# Side-chain swaps in a nanobody designed against a viral glutaredoxin

The starting design is a 118-residue nanobody modelled against one face of a glutaredoxin from a viral metagenome. All structures and verdicts on binding come from computed interfaces, and none has been checked by experiment.

Target sequence: MILITGNTCGKCEHLLARLKKENLLDRVVVHDYDDLKETIEGLEFLCRNELIERHLPVLVCGDEIVEHEATIVKKIKEANDEPQQTD

Starting nanobody: QVQLVESGGGLVQPGGSLRLSCVDSRSILSISILNWYRQAPGKERELVAALITPDKALYADSVKGRFTISRDNAKNTVYLQMRDLKPEDTAVYYCNLYDLRRRTRAPWGQGTQVTVSS

Folding the sequences together gives this model.
């Protein structure tokens, strides 16, 4: 799971603080939106998921795009509580 | 719907040059991020060049210094100038536009074949 955040994003700071307090930060890969735009690979990721100019934060979970903080936290909690699938 | 038509591909020897063209029928270049992708046989489509603003381009490491993306808004055309071509550049090349107003990618065109071979 990938969490997209911004540098001047109050909602992002609030979410990250909550994830840290609940010991969930190590369950996600956090990427900065502006850093992603500086590489060809990051730009393709943003374009493929239609994330250019979107409000932040955003959780990318497979093909699913999650924007609401409560739903983001729920998804992160559930990812480690479910049976692992191979294939 | 945006329709993209790529052209300018062909057979070229290693070290040669080609210029690809992509015509956009909806004239949305000025409000889009402009992209060139390629797909070699048996591989996934990969982004090789992007023009984010008129002054900012990004390139894949494998093509940096050899490929140049550009545009001509009056002709509704995106270009990919390719120099010092190598056998590993052999692929079908696709242009694509990311529409900043709609926040979505245009449908894919048919692409143009580039073959680099002795």
């Amino acid at each position: 799971m990938i969490l997209i955040t911004g540098n001047t994003c109050g909602k992002c700071e609030h979410l990250l603080a909550r994830l840290k307090k609940e010991n969930l930060l190590d369950r996600v890969v956090v990427h900065d939106y502006d850093d992603l735009k500086e590489t060809i690979e990051g730009l393709e990721f943003l374009c493929r998921n239609e994330l250019i100019e979107r409000h932040l934060p955003v959780l990318v979970c497979g093909d699913e795009i999650v924007e609401h903080e409560a739903t983001i936290v729920k998804k992160i909690k559930e990812a480690n509580d479910e049976p692992q699938q191979t294939d | 719907q945006v329709q993209l038509v790529e052209s300018g591909g062909g057979l070229v020897q290693p070290g040669g040059s080609l210029r690809l063209s992509c015509v956009d029928s909806r004239s949305i270049l000025s409000i889009s991020i402009l992209n060139w992708y390629r797909q070699a046989p048996g591989k996934e489509r990969e982004l090789v060049a992007a023009l984010i603003t008129p002054d900012k381009a990004l390139y894949a490491d494998s093509v940096k210094g050899r490929f140049t993306i550009s545009r001509d808004n009056a002709k509704n055309t995106v270009y990919l100038q390719m120099r010092d071509l190598k056998p590993e550049d052999t692929a079908v090349y696709y242009c694509n536009l990311y529409d900043l107003r709609r926040r979505t990618r245009a449908p894919w065109g048919q692409g143009t074949q580039v073959t680099v071979s002795s």

Numbering is sequential along each chain rather than by an antibody scheme. Residues belong to the nanobody unless marked as the target's.

The nanobody lies across a helical stretch of the target and the following loop. In CDR2, Leu58 rests against target Glu38, Thr39, Ile40 and Leu43, Ile52 meets target Leu43, and Lys56 forms a salt bridge with target Glu38. Framework residues Tyr37 and Leu47 press on target Glu44, with Leu47 also reaching target Ile40. Ile33 in CDR1 contacts target Ile52. In CDR3, Tyr98 covers target Cys47, Glu50 and Ile52, while Arg103 and Thr104 hydrogen-bond to the loop.

Each mutant is built from and compared with the baseline, the best design up to that point.

## Methionine in place of Ala50, isoleucine in place of Tyr98, valine in place of Arg105

This mutant is predicted to diminish binding sharply, and no reliable complex emerges. Ala50 only grazes target Ile40 and Leu43, and Arg105 is similarly peripheral. Losing the broad Tyr98 ring over target Cys47, Glu50 and Ile52 is a plausible cause, though the swaps cannot be separated.

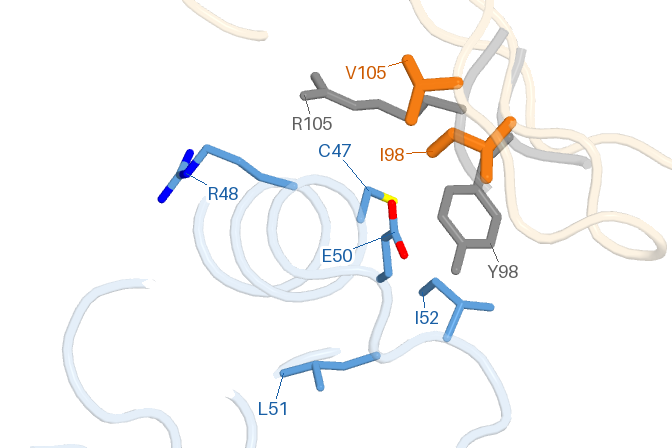
Isoleucine at 98 and valine at 105 near target Cys47, Arg48, Glu50 and Ile52, with old side chains gray, new ones orange and target residues blue. Dashes in these pictures mark polar contacts in a single prediction; the text follows the consensus of the predictions, so the two can differ.

## Tryptophan in place of Leu58, serine in place of Tyr59, asparagine in place of Thr104

Predicted binding falls steeply, with no trustworthy pose. Tryptophan may be too bulky for the spot Leu58 fills beside target Ile40 and Leu43. Thr104, the hydrogen-bond partner of target Glu50, also changes, as does the marginal Tyr59.

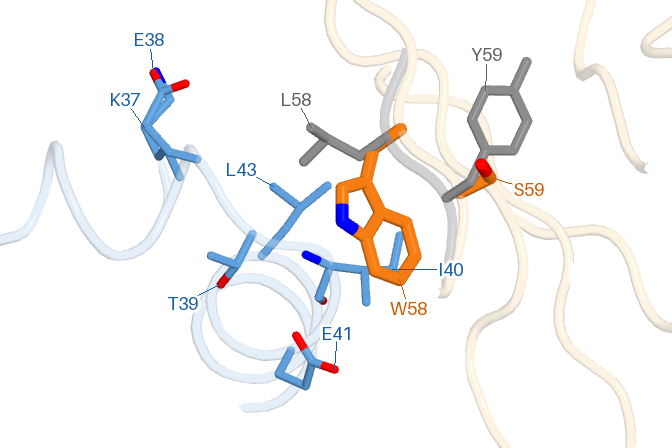
Tryptophan at 58 and serine at 59, overlaid on the baseline pose near target Glu38, Ile40 and Leu43.

## Methionine in place of Ala50, isoleucine in place of Tyr59, lysine in place of Arg103

Together these swaps are expected to diminish binding greatly, leaving the pose unresolved. Lysine keeps the charge of Arg103 but may not reproduce its hydrogen bond to the backbone of target Glu53. Methionine, now present in two poor mutants, could crowd target Ile40 and Leu43.

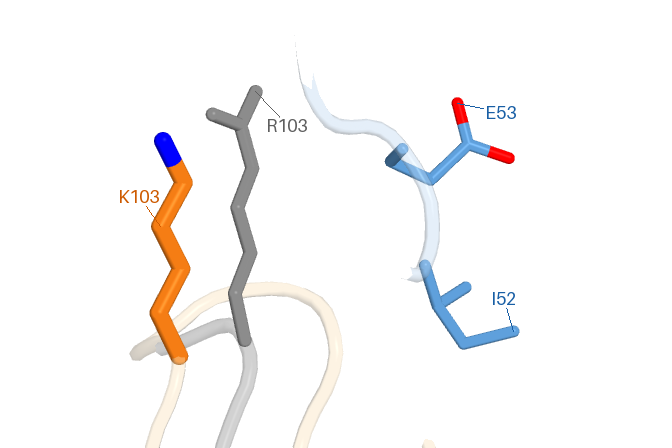
Lysine at 103, overlaid on the baseline pose beside target Ile52 and Glu53.

## Arginine in place of Lys56, isoleucine in place of Tyr59, glycine in place of Arg105

Predicted binding is essentially unchanged, and the baseline stays. Arginine preserves the salt bridge to target Glu38, suggesting that either positive side chain serves. Positions 59 and 105 remain at the fringe. Ala60 gains contact with target Ile40, while Tyr37 no longer rests on target Glu44.

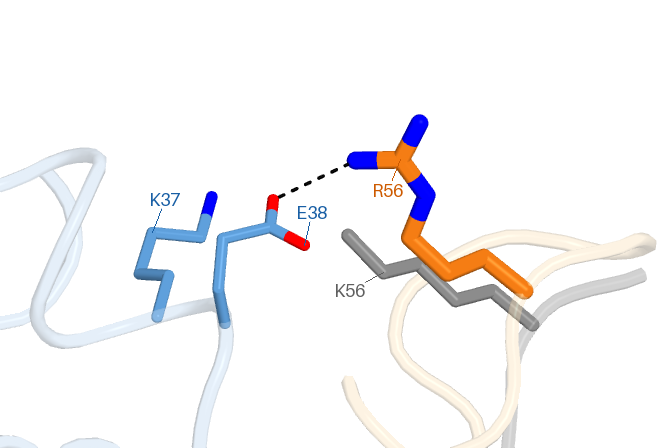
Arginine at 56 beside target Lys37 and Glu38.

## Arginine in place of Leu58, tyrosine in place of Leu100, glutamate in place of Arg103

A large drop in binding is predicted, without a dependable pose. Arginine brings charge to the partly greasy patch under Leu58, and glutamate at 103 could repel target Glu53. Leu100 only brushes target Ile52, so the tyrosine's part is unclear.

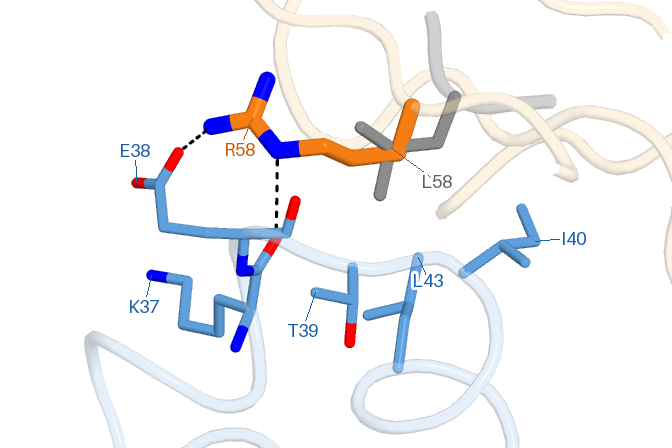
Arginine at 58 near target Glu38, Thr39, Ile40 and Leu43.

## Phenylalanine in place of Ile33, tryptophan in place of Leu58, tryptophan in place of Arg105

The three aromatics are predicted to diminish binding severely, and the nanobody cannot be placed with confidence. Ile33 and Leu58 already sit against the target, so larger rings there may hold the surfaces apart.

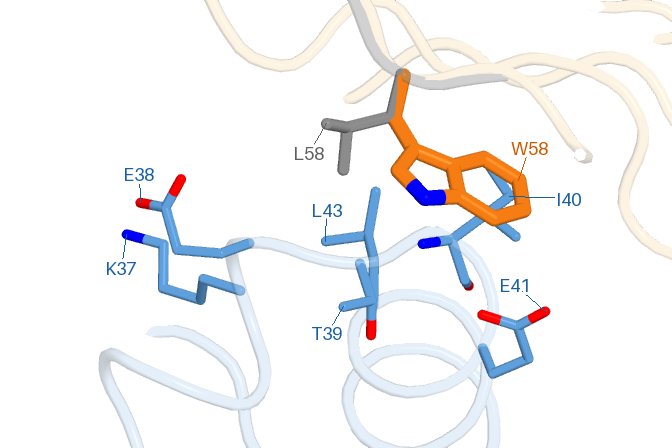
Tryptophan at 58, overlaid on the baseline pose near target Thr39, Ile40 and Leu43.

## Arginine in place of Leu58, aspartate in place of Tyr59, tyrosine in place of Leu100

Modelled binding diminishes, though less drastically than in the last mutant, and the pose is again uncertain. Two charged side chains replace residues next to target Ile40, a hydrophobic neighbour unlikely to compensate them for shedding water.

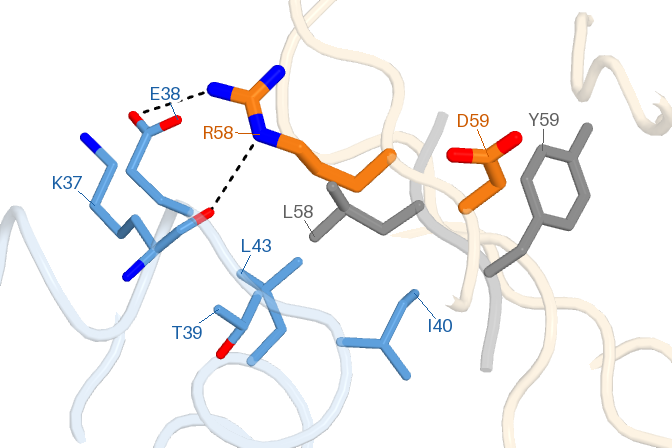
Arginine at 58 and aspartate at 59 near target Glu38, Ile40 and Leu43.

## Glycine in place of Arg103, serine in place of Thr104

This pair is predicted to boost binding and becomes the baseline. The hydrogen bonds to target Glu53 and Glu50 both disappear, and the smaller residues merely skim target Glu50. These contacts do not explain the gain, although a trimmer, more flexible CDR3 may settle more easily.

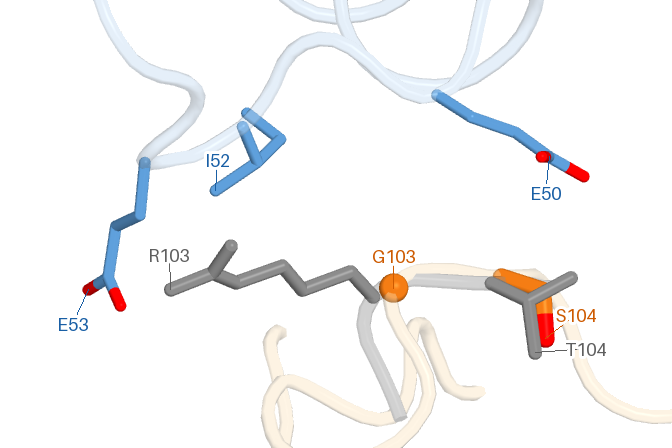
Glycine at 103 and serine at 104 beside target Glu50, Ile52 and Glu53.

## Leucine in place of Ile33, isoleucine in place of Leu58, phenylalanine in place of Tyr98

Though chemically conservative, these swaps are predicted to diminish binding heavily, and no credible pose remains. All three alter packing residues, including Ile33, which in this baseline touches both target Leu43 and Ile52. Greasiness alone seems insufficient, so branching or the tyrosine hydroxyl may matter.

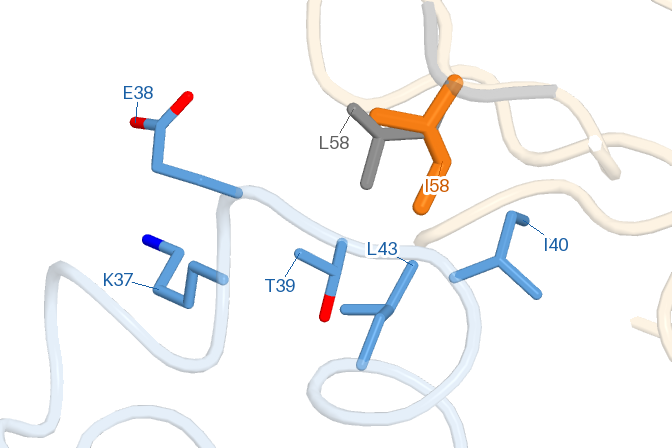
Isoleucine at 58, overlaid on the baseline pose near target Glu38, Ile40 and Leu43.

## Tyrosine in place of Ile33, isoleucine in place of Leu58

Computed binding is again far weaker, with no settled pose. Tyrosine may overfill the space beside target Leu43 and Ile52. Isoleucine branches closer to the backbone than leucine and may fit less well against target Ile40.

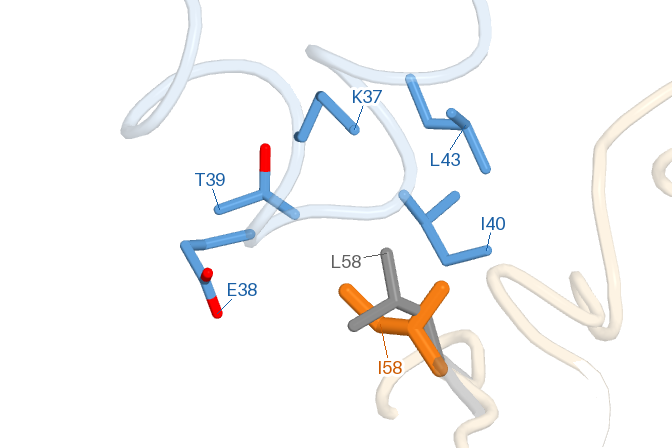
Isoleucine at 58, overlaid on the baseline pose beside target Thr39, Ile40 and Leu43.

## Leucine in place of Asn35, isoleucine in place of Tyr59, arginine in place of Leu100

A large boost in binding is predicted, and all three swaps carry forward. Where Leu100 only brushed the target loop, arginine forms a salt bridge with target Glu53, a likely contributor on this acidic surface. Leu35 in CDR1 lightly touches target Cys47 as well as Leu43. Ile59 stays marginal, but Ala60 now meets target Ile40, and Ser104 settles against target Glu50.

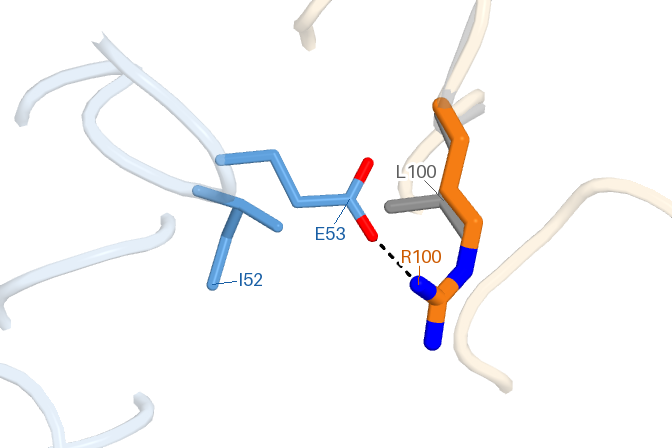
Arginine at 100 beside target Ile52 and Glu53.

## Threonine in place of Ile33, phenylalanine in place of Tyr98

The prediction is that binding diminishes markedly. Phenylalanine keeps the ring's contacts, but the smaller, polar threonine scarcely reaches target Ile52. The nanobody's own Ile52 gains contact with target Lys37. However, Tyr37 and Ser104 lose packing, and a baseline salt bridge between Arg105 and target Glu44 breaks, suggesting a wider shift in fit.

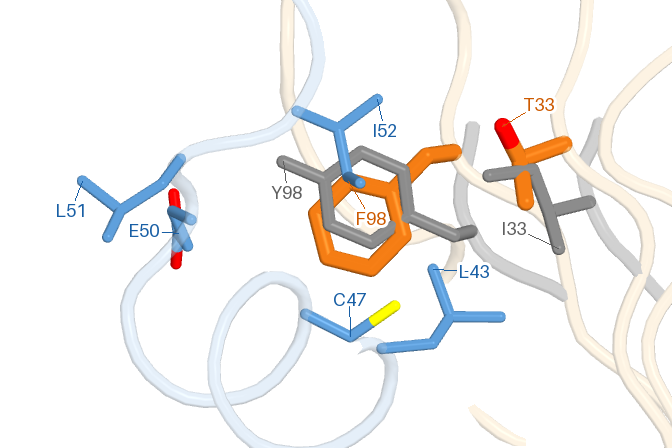
Phenylalanine at 98 and threonine at 33 near target Leu43, Cys47, Glu50 and Ile52.

## Tyrosine in place of Leu58, leucine in place of Ser104

Expected binding drops a long way, and no convincing complex forms. Tyrosine probably matches the leucine site poorly, like the other replacements there. Leucine at 104 also puts greasy bulk where a small polar residue met target Glu50.

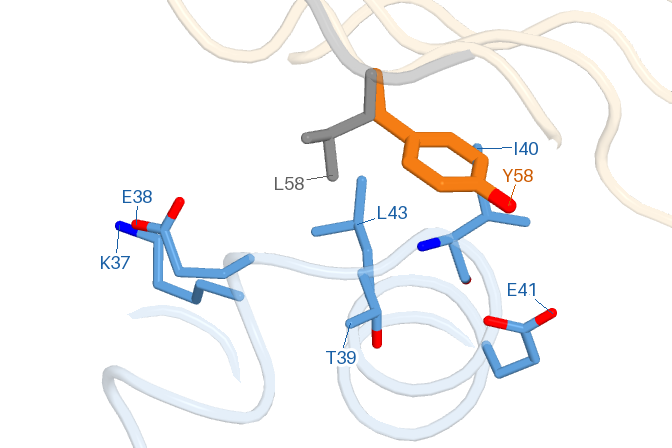
Tyrosine at 58, overlaid on the baseline pose near target Glu38, Ile40 and Leu43.

## Arginine in place of Tyr98, phenylalanine in place of Gly103, glycine in place of Ser104

This combination is predicted to diminish binding substantially. Arg98 holds target Ile52 but gives up Cys47 and Glu50, Phe103 hardly reaches target Glu53, and Gly104 makes no lasting contact. Arg105 gains a salt bridge with target Glu50, which apparently cannot offset the loss of the Arg100 bridge and of packing by Tyr37 and the nanobody's Ile52.

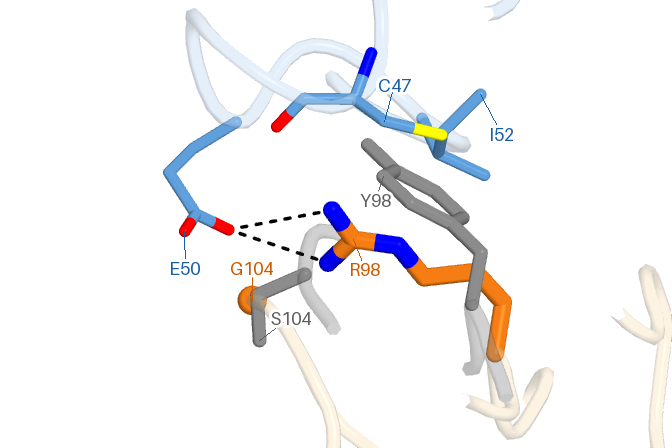
Arginine at 98 and glycine at 104 near target Cys47, Glu50 and Ile52, with the baseline overlaid on the new pose.

## Asparagine in place of Leu35, tyrosine in place of Ile59, isoleucine in place of Gly103

Binding is predicted to be much diminished, even though Arg100 is retained. The two reversions keep their faint contacts, and Ile103 adds packing on target Glu53 and Arg54. Yet Ser104 leaves target Glu50, the Arg105 bridge breaks, and Ala60 loses target Ile40. That last contact appeared twice alongside Ile59, hinting that position 59 acts through its neighbour.

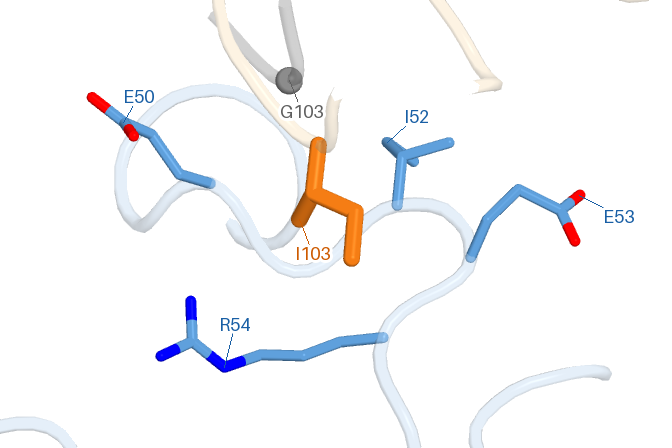
Isoleucine at 103 near target Glu50, Glu53 and Arg54.

## Serine in place of Ile33, aspartate in place of Lys56, lysine in place of Tyr98

A steep loss of binding is predicted, along with any reliable pose. Aspartate would face target Glu38 with a like charge where lysine formed a salt bridge. The other swaps remove a branched chain and a ring from target Ile52.

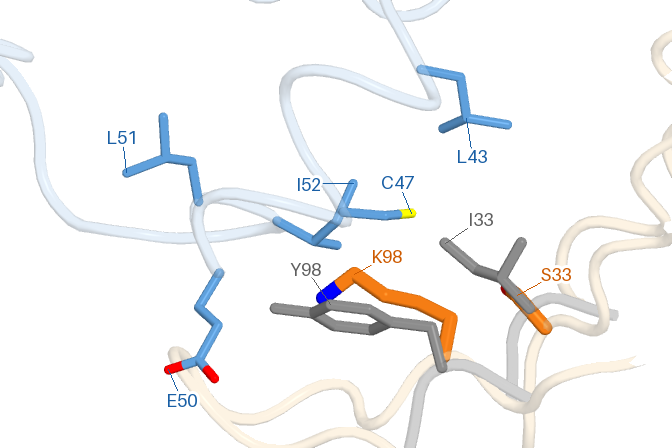
Lysine at 98 and serine at 33, overlaid on the baseline pose near target Leu43, Cys47 and Ile52.

## Asparagine in place of Leu58, tyrosine in place of Ile59, tryptophan in place of Tyr98

These swaps greatly diminish modelled binding and leave the pose in doubt. Asparagine resembles leucine in shape, but its amide is a poor partner for target Ile40 and Leu43. Tryptophan may not fit the tyrosine's site over target Cys47.

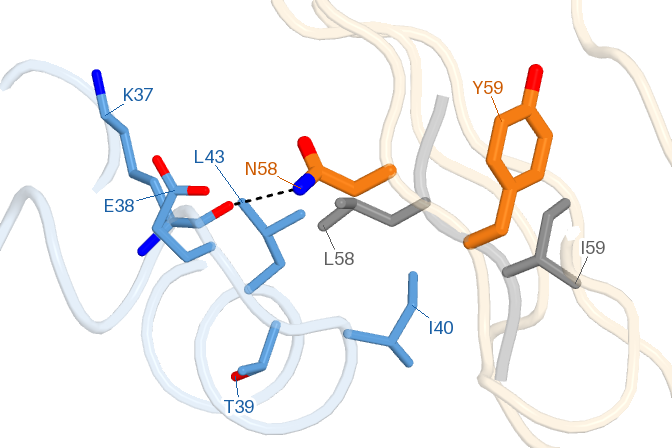
Asparagine at 58 and tyrosine at 59 near target Thr39, Ile40 and Leu43.

## Histidine in place of Tyr98, arginine in place of Gly103, aspartate in place of Ser104

Predicted binding declines sharply. Of the ring's three partners, histidine keeps only target Ile52. Arg103 packs on target Glu53 and Arg54 but shares the latter's charge, and Asp104 loses target Glu50, perhaps through repulsion. Elsewhere, Asp61 approaches the like-charged target Glu41, and both Tyr37 and Arg105 release target Glu44. New contacts from Leu47 to target Leu43 and from Arg105 to the backbone of target Cys47 seem too little compensation.

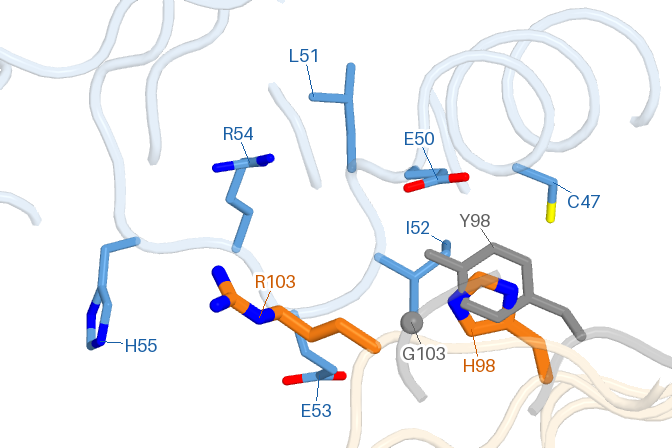
Histidine at 98 and arginine at 103 near target Cys47, Ile52, Glu53 and Arg54.

## Asparagine in place of Leu35, tryptophan in place of Tyr98, glutamate in place of Arg105

The mutant is expected to diminish binding strongly and yields no secure pose. Arg105 pairs with target Glu44 and lies against target Arg48, so glutamate would turn a salt bridge into repulsion. The enlarged ring at 98 and the polar residue at 35 may add to the damage.

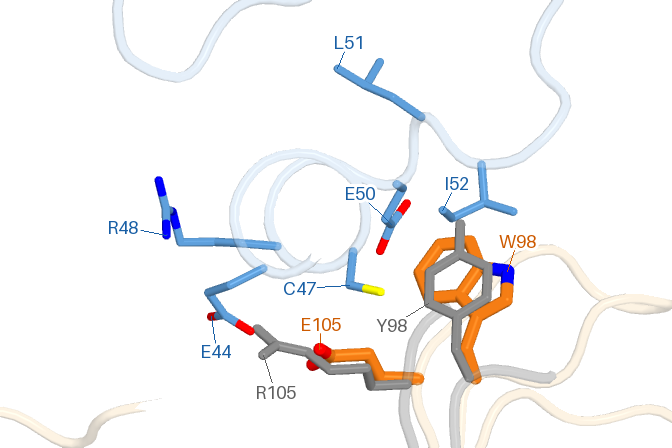
Tryptophan at 98 and glutamate at 105, overlaid on the baseline pose near target Glu44, Cys47, Arg48 and Glu50.

## The final design and the target's preferences

The best design combines Leu35, Ile59, Arg100, Gly103 and Ser104. It is predicted to bind far better than the start, with moderate confidence in its interface.

Final nanobody: QVQLVESGGGLVQPGGSLRLSCVDSRSILSISILLWYRQAPGKERELVAALITPDKALIADSVKGRFTISRDNAKNTVYLQMRDLKPEDTAVYYCNLYDRRRGSRAPWGQGTQVTVSS

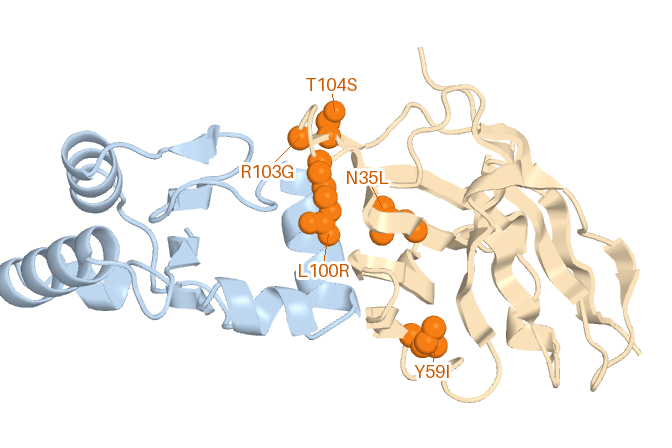
The final complex, with the target pale blue, the nanobody pale orange and the swapped side chains as orange spheres.

Because swaps were always combined, single-position preferences are inferences. The predictions favor a closely fitted hydrophobic centre: Leu58 on target Ile40 and Leu43, Ile33 on target Ile52, and Tyr98 across target Cys47, Glu50 and Ile52. Every mutant altering one of these three fares worse, even with similar side chains. Leu47, Ile52 and Ala60 supply further nonpolar packing, Tyr37 hydrogen-bonds to target Glu44, and aliphatic residues appear suitable at 35 and 59.

Around that centre, the models favor positive charges facing the target's glutamates: lysine or arginine at 56 for Glu38, Arg100 for Glu53 and Arg105 for Glu44. They also favor small residues at 103 and 104, with serine against target Glu50. The changes to avoid, on these predictions, are acidic side chains facing those glutamates, added bulk at 50, 103 or 104, and any reshaping of the three central residues.